# Nanobody substitutions against a Bacillaceae recombinase family protein

The target is a recombinase family protein from Bacillaceae.

Target sequence: MLEQLKTAVGYVRFASLEDGGLQRSNAIVNYCTNKGILVEKILDDRESGYSPLVTRNGGCKLIDYVDSGEIDYIILSYLHELSRDNEELYHFLKLLKEKGIELIVLSSINIERSYFENLFKDFADRDFQLPRLERGYLYE

Starting nanobody, numbered sequentially along the chain: QVQLVESGGGLVQPGRSLRLSCAASGYTVSKYQNAWYRQAPGKQRELVASIFRSGDTLYADSVKGRFTISRDNGKNTVYLQMNSLKPEDTAVYYCNVQGINYWGQGTQVTVSS

Predicted starting complex, target first:
Amino acid sequence: MLEQLKTAVGYVRFASLEDGGLQRSNAIVNYCTNKGILVEKILDDRESGYSPLVTRNGGCKLIDYVDSGEIDYIILSYLHELSRDNEELYHFLKLLKEKGIELIVLSSINIERSYFENLFKDFADRDFQLPRLERGYLYE
Amino acid sequence: QVQLVESGGGLVQPGRSLRLSCAASGYTVSKYQNAWYRQAPGKQRELVASIFRSGDTLYADSVKGRFTISRDNGKNTVYLQMNSLKPEDTAVYYCNVQGINYWGQGTQVTVSS
């Protein structure tokens, strides 16, 4: 009777050796607890946001989850954890749209459609997954 | 009917250990993420530890290295082993199952000399 729950994969990227990544992982767990979302896994990397996602140990597994299409959500604390490369981000958001996967970001930073339209103004196709912002889960 | 029953709390001196149990019924613990939360007086409830369906674990910074979450699928029970207890660990500890967002009634842990 407890089947058919929405499922998610979380992703965090540590910018340094400090413990800030655990706070971000905990925020993802807390969000999912409050929303009744089942977390399959929280993937992680200790890499530059400019390194290609497919080359990261956690990043390549994240791509595998997306390609399978068997999850409903990807959840990040901050969008830049996924990528600081605008071209990579653009193509990833398009892939999410194609797979019907929603991106949820827990950042306090405003990431409205206009932000992405400006960020991707030089790309011809605007058919990408608009991330959903869910505030209140990070200390900032 | 989902039920979570926490046990194993008590009053202990600093440096001692306790093992909390969360006996679950109405669902299979291995099919869901299970977590321990705690709430100290006057504070918000905070995540202590999680165990994902994969068996991977996650801990709050304040307890990492001292606490261990585990599960026994045969007994349908989730555990929290708490070593090197400190007065700051004093709280009501709750187990939670993700997805259905069900909470036990909690078990009190008090660490005091």

All structures and outcomes here are computed predictions, not laboratory measurements.

## S54F

Q: What does phenylalanine do at binder position 54, in CDR2?

A: Predicted affinity is about unchanged, and the starting design is kept. Serine only grazes target E40 and K41, so it probably has little to lose, and an aromatic ring offers these residues no complementary charge. The variant's pose is uncertain.

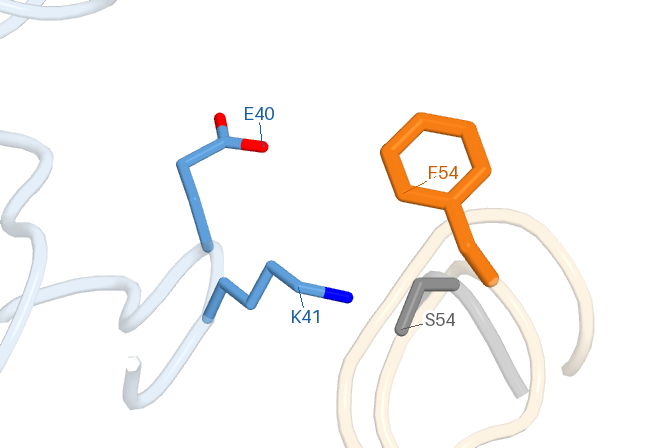
S54F beside target E40 and K41, with the old side chain gray, the new one orange and target residues blue. Each close-up shows one of several predicted models, with close polar atoms joined by dashes; the text counts only contacts that most of the models share.

## D56L

Q: How does leucine compare with aspartate at CDR2 position 56?

A: It is predicted to impair binding, so D56 stays. The aspartate forms a salt bridge with K41, on a target strand. Leucine is similar in size but uncharged, so the lost pairing is the likely cost, though the variant cannot be placed reliably.

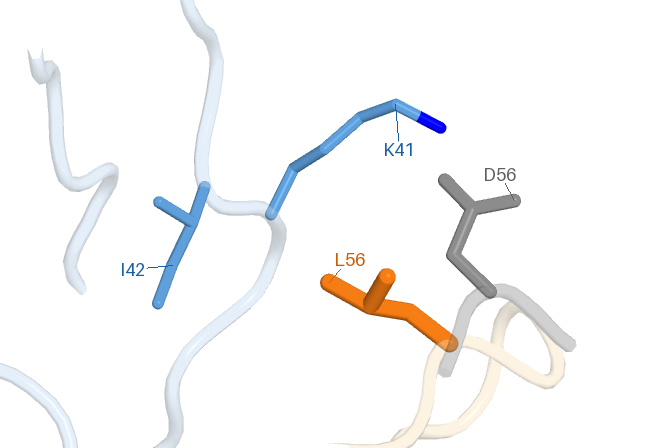
D56L with target K41 and I42.

## Q98W

Q: What follows when Q98 in the binder's CDR3 becomes tryptophan?

A: Predicted affinity falls, and the substitution is dropped. Glutamine hydrogen-bonds to target T33 and the backbone of V29 while resting against C32 and T33. A rigid, bulky ring probably cannot reproduce the bonds that a flexible amide makes with this helix. No dependable pose emerges.

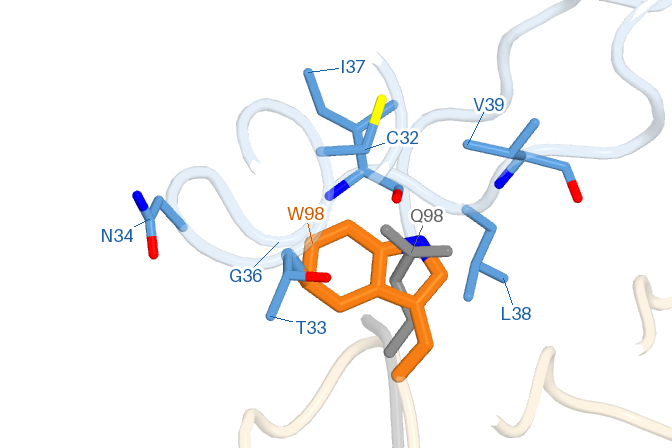
Q98W among target C32, T33, N34 and G36 through V39.

## R53S

Q: How does the design respond to serine at CDR2 position 53?

A: The substitution is expected to hurt and is set aside. Arginine lies against L38 and forms a salt bridge with E40, both in a target loop. Serine has neither the reach nor the charge to do the same, a plausible explanation given that its own pose is unresolved.

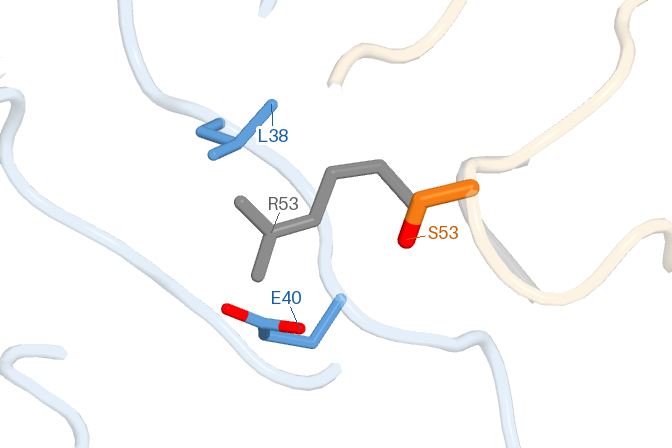
R53S with target L38 and E40, the variant laid onto the earlier design's pose.

## Q98Y

Q: What about tyrosine at binder position 98?

A: Tyrosine is predicted to impair binding, so Q98 remains. Its hydroxyl can form hydrogen bonds, but the ring would hold it far from where the amide meets target V29 and T33. The pose is again uncertain, yet both aromatic variants suggest that this site prefers a slender polar side chain.

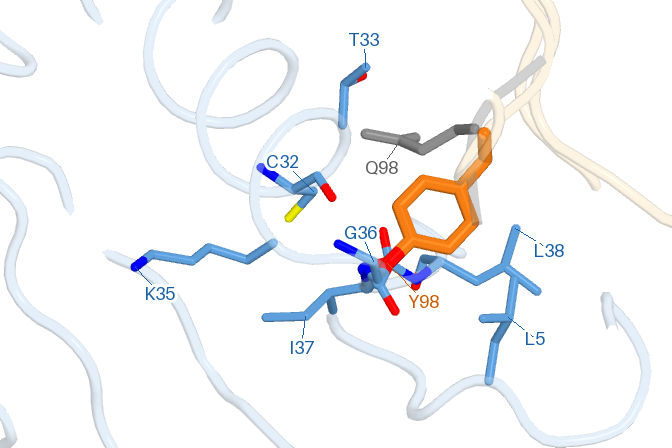
Q98Y with target L5, C32, T33 and K35 through L38.

## G99S

Q: What is the effect of giving CDR3 position 99 a serine side chain?

A: Predicted affinity drops, and glycine is retained. G99 only brushes target L5, G36 and I37, and the variant has no trustworthy pose, so contacts do not explain the result. Glycine may permit a backbone shape or close approach that supports its neighbour, binder Q98.

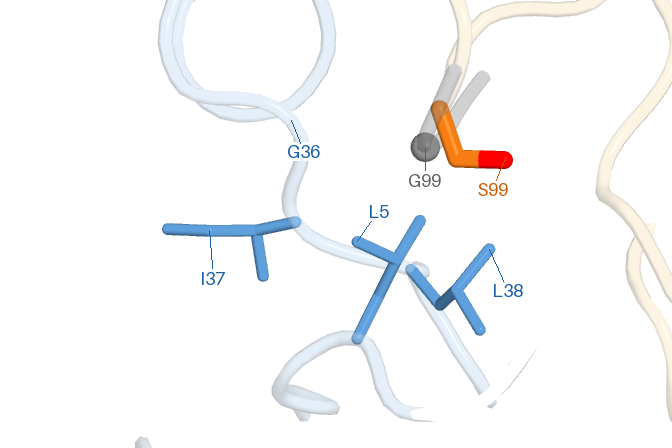
G99S near target L5, G36, I37 and L38.

## D56R

Q: What happens when the charge at binder position 56 is reversed?

A: Arginine is expected to hurt, leaving the starting design as the best design so far. It would replace the salt bridge to target K41 with two like charges, although the modelled placement is unreliable. Together with D56L, this points to a need for negative charge here.

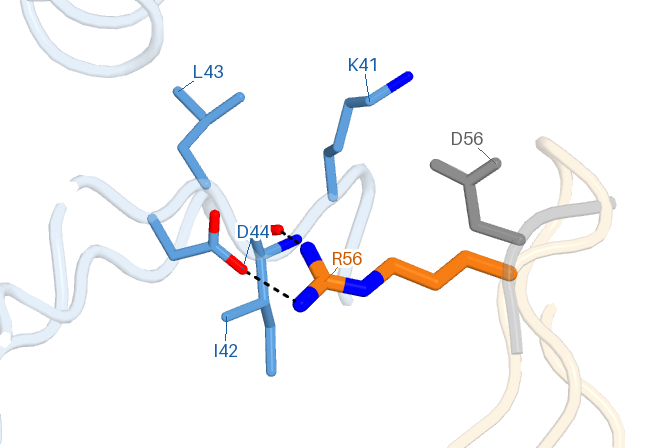
D56R alongside target K41, I42, L43 and D44.

## S54D

Q: How does aspartate fare at binder position 54?

A: It is predicted to improve binding, and this variant becomes the best design so far. Where serine hardly reached target E40 and K41, aspartate makes a salt bridge with K41. The lysine now has acidic partners in binder D54 and D56. Charge complementarity seems to supply what phenylalanine's bulk did not.

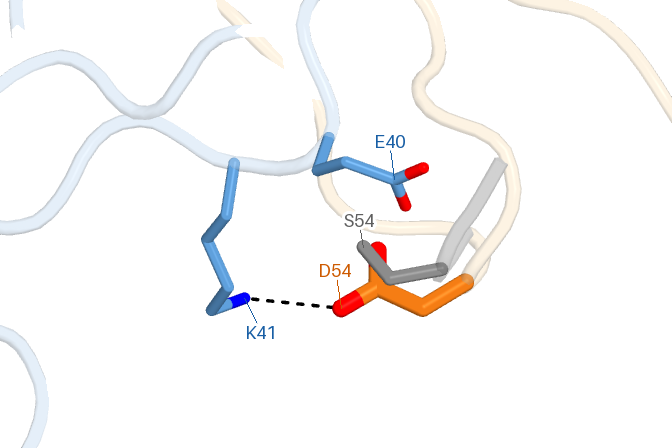
S54D next to target E40 and K41.

## K31S

Q: With D54 in place, what does serine do at CDR1 position 31?

A: Predicted affinity rises, and S31 is carried forward with D54. Lysine had no persistent target contact, and serine only skims target L38. Elsewhere, binder Q98 gains packing against target V39 and a hydrogen bond to its backbone. The benefit therefore looks indirect: removing a long, charged side chain may let the binder settle closer to this loop.

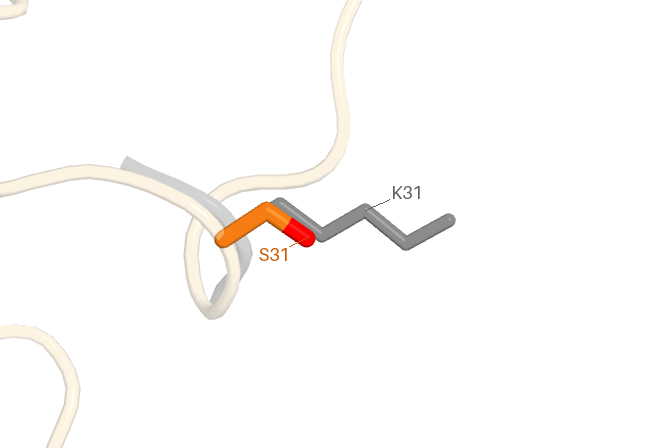
K31S, with no target residue close enough to be drawn.

## D54T

Q: What results from exchanging the binder's D54 for threonine?

A: Predicted affinity falls sharply, so D54 is kept. Neutral threonine cannot sustain the salt bridge with target K41, and the variant lacks a reliable pose. Of serine, phenylalanine, threonine and aspartate, only the acid complements the lysine, which likely explains its advantage.

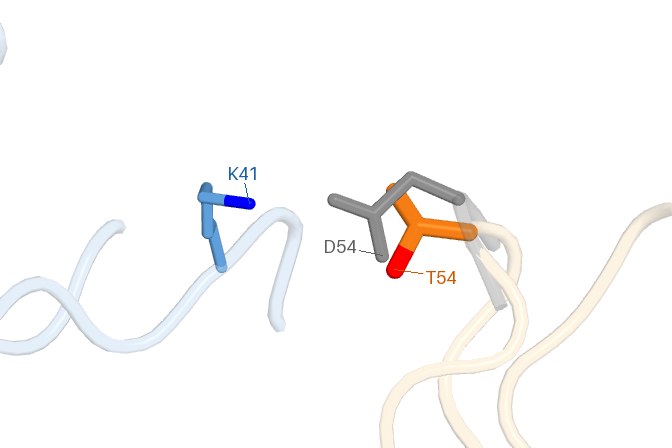
D54T with target K41.

## Y32I

Q: How does isoleucine compare with tyrosine at CDR1 position 32?

A: Isoleucine is predicted to impair binding and is not adopted. Tyrosine rests on target L5, whereas isoleucine lies against L2 and L38. Those hydrophobic partners suit it, but binder Q98 loses its packing and backbone hydrogen bond with target V39. The new local contacts apparently do not repay that loss.

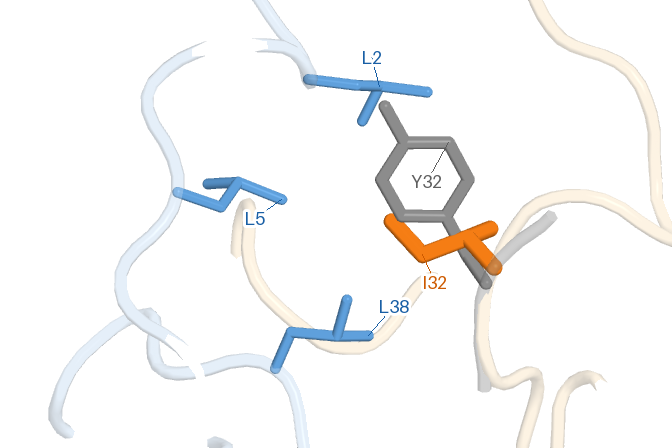
Y32I among target L2, L5 and L38.

## Q33L

Q: What does leucine do in place of glutamine at CDR1 position 33?

A: It is predicted to improve binding greatly, and L33 joins S31 and D54 in the best design so far. Glutamine made only glancing contact with target V29, L38 and V39, while leucine packs against V29. A nonpolar side chain probably suits this hydrophobic patch better than an amide.

The surrounding interface also adjusts. Binder F52 gains contact with target K41, and the backbone of binder Y59 hydrogen-bonds to target N26. Meanwhile, binder Y32 leaves target L5, and binder Q98 stops packing against target V39.

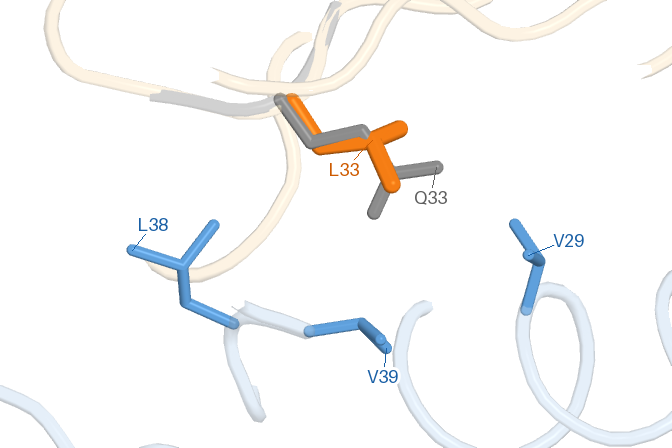
Q33L with target V29, L38 and V39.

## G99F

Q: What comes of placing phenylalanine at binder position 99?

A: It is expected to hurt, so G99 stays. Glycine lightly touches target L5 and G36 through L38, while the ring packs against L2 and L5. However, binder Q98 loses its hydrogen bond to the target's V29 backbone and its contact with C32, and binder Y37 no longer packs on target T33. As with serine, adding a side chain may disturb how CDR3 sits against the helix.

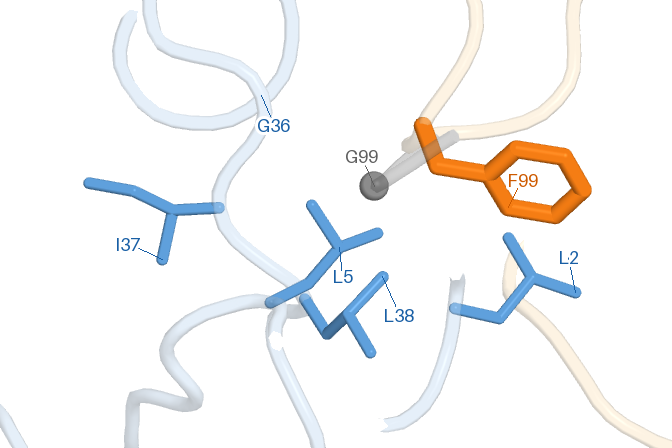
G99F with target L2, L5, G36, I37 and L38.

## L58D

Q: How does the design fare with aspartate at CDR2 position 58?

A: Predicted affinity falls steeply, and L58 is retained. Leucine lies against S25 and N26 on the target helix, whereas aspartate keeps no steady contact. Binder L33 shifts from target V29 to V39, and binder Y37 loses its hydrogen bonds to target N30 and T33.

Binder R53 gains packing on target L38, and binder Q98 bonds to the backbone of target I37, but these loop contacts seem a poor exchange. Leucine probably helps seat the binder on the helix, even though its immediate partners are polar.

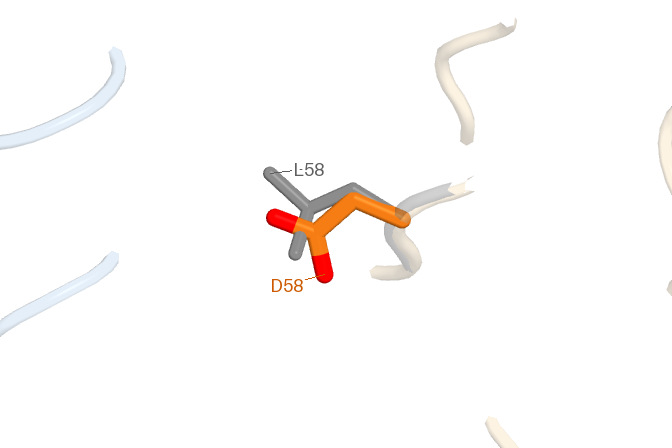
L58D, with the old binder laid onto the new pose and no target residue close enough to be drawn.

## G99D

Q: What does aspartate do at binder position 99?

A: It is predicted to impair binding severely and is discarded. The variant cannot be positioned with confidence, but glycine's neighbours, target L5, G36, I37 and L38, offer no positive charge to pair with an acid. Since serine and phenylalanine also fare worse, any side chain may be costly here, with charge adding a further penalty.

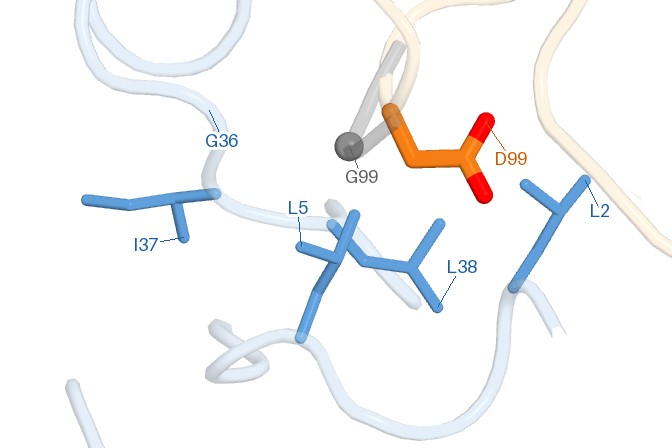
G99D near target L2, L5, G36, I37 and L38.

## The resulting design

The best design overall carries K31S/Q33L/S54D. Its predicted binding is far better than that of the starting nanobody, and its interface is modelled with confidence.

Final sequence: QVQLVESGGGLVQPGRSLRLSCAASGYTVSSYLNAWYRQAPGKQRELVASIFRDGDTLYADSVKGRFTISRDNGKNTVYLQMNSLKPEDTAVYYCNVQGINYWGQGTQVTVSS

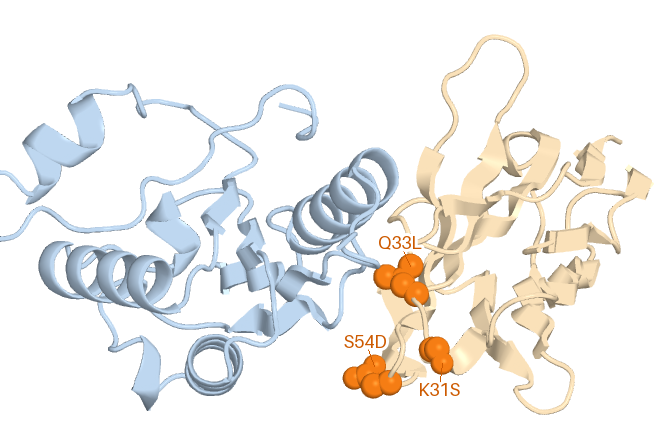
The whole final complex, with the target pale blue, the binder pale orange and the side chains that differ from the start as orange spheres.

## What this target wants from a binder

Along the target helix, the predictions favor nonpolar side chains at binder position 33, against V29, and at 58, against S25 and N26. They favor glutamine at 98, which hydrogen-bonds to target T33 and the backbones of V29 and V39. Binder Y37, L47, Y59, D61 and W103 also contact this helix, though none was varied.

On the adjoining loop and strand, the predictions favor matched charges: aspartates at binder positions 54 and 56 for target K41, and arginine at 53 for target E40. Binder F52, also unvaried, packs against target V39, K41 and I42. A small serine is preferred to lysine at binder position 31, tyrosine to isoleucine at 32, and glycine to everything tried at 99.

The predictions argue against removing or reversing those CDR2 charges, putting aromatic rings at 98, adding a side chain at 99, or placing an acid at 58. They also discourage new hydrophobic contacts that come at the expense of the hydrogen bonds made by binder Q98.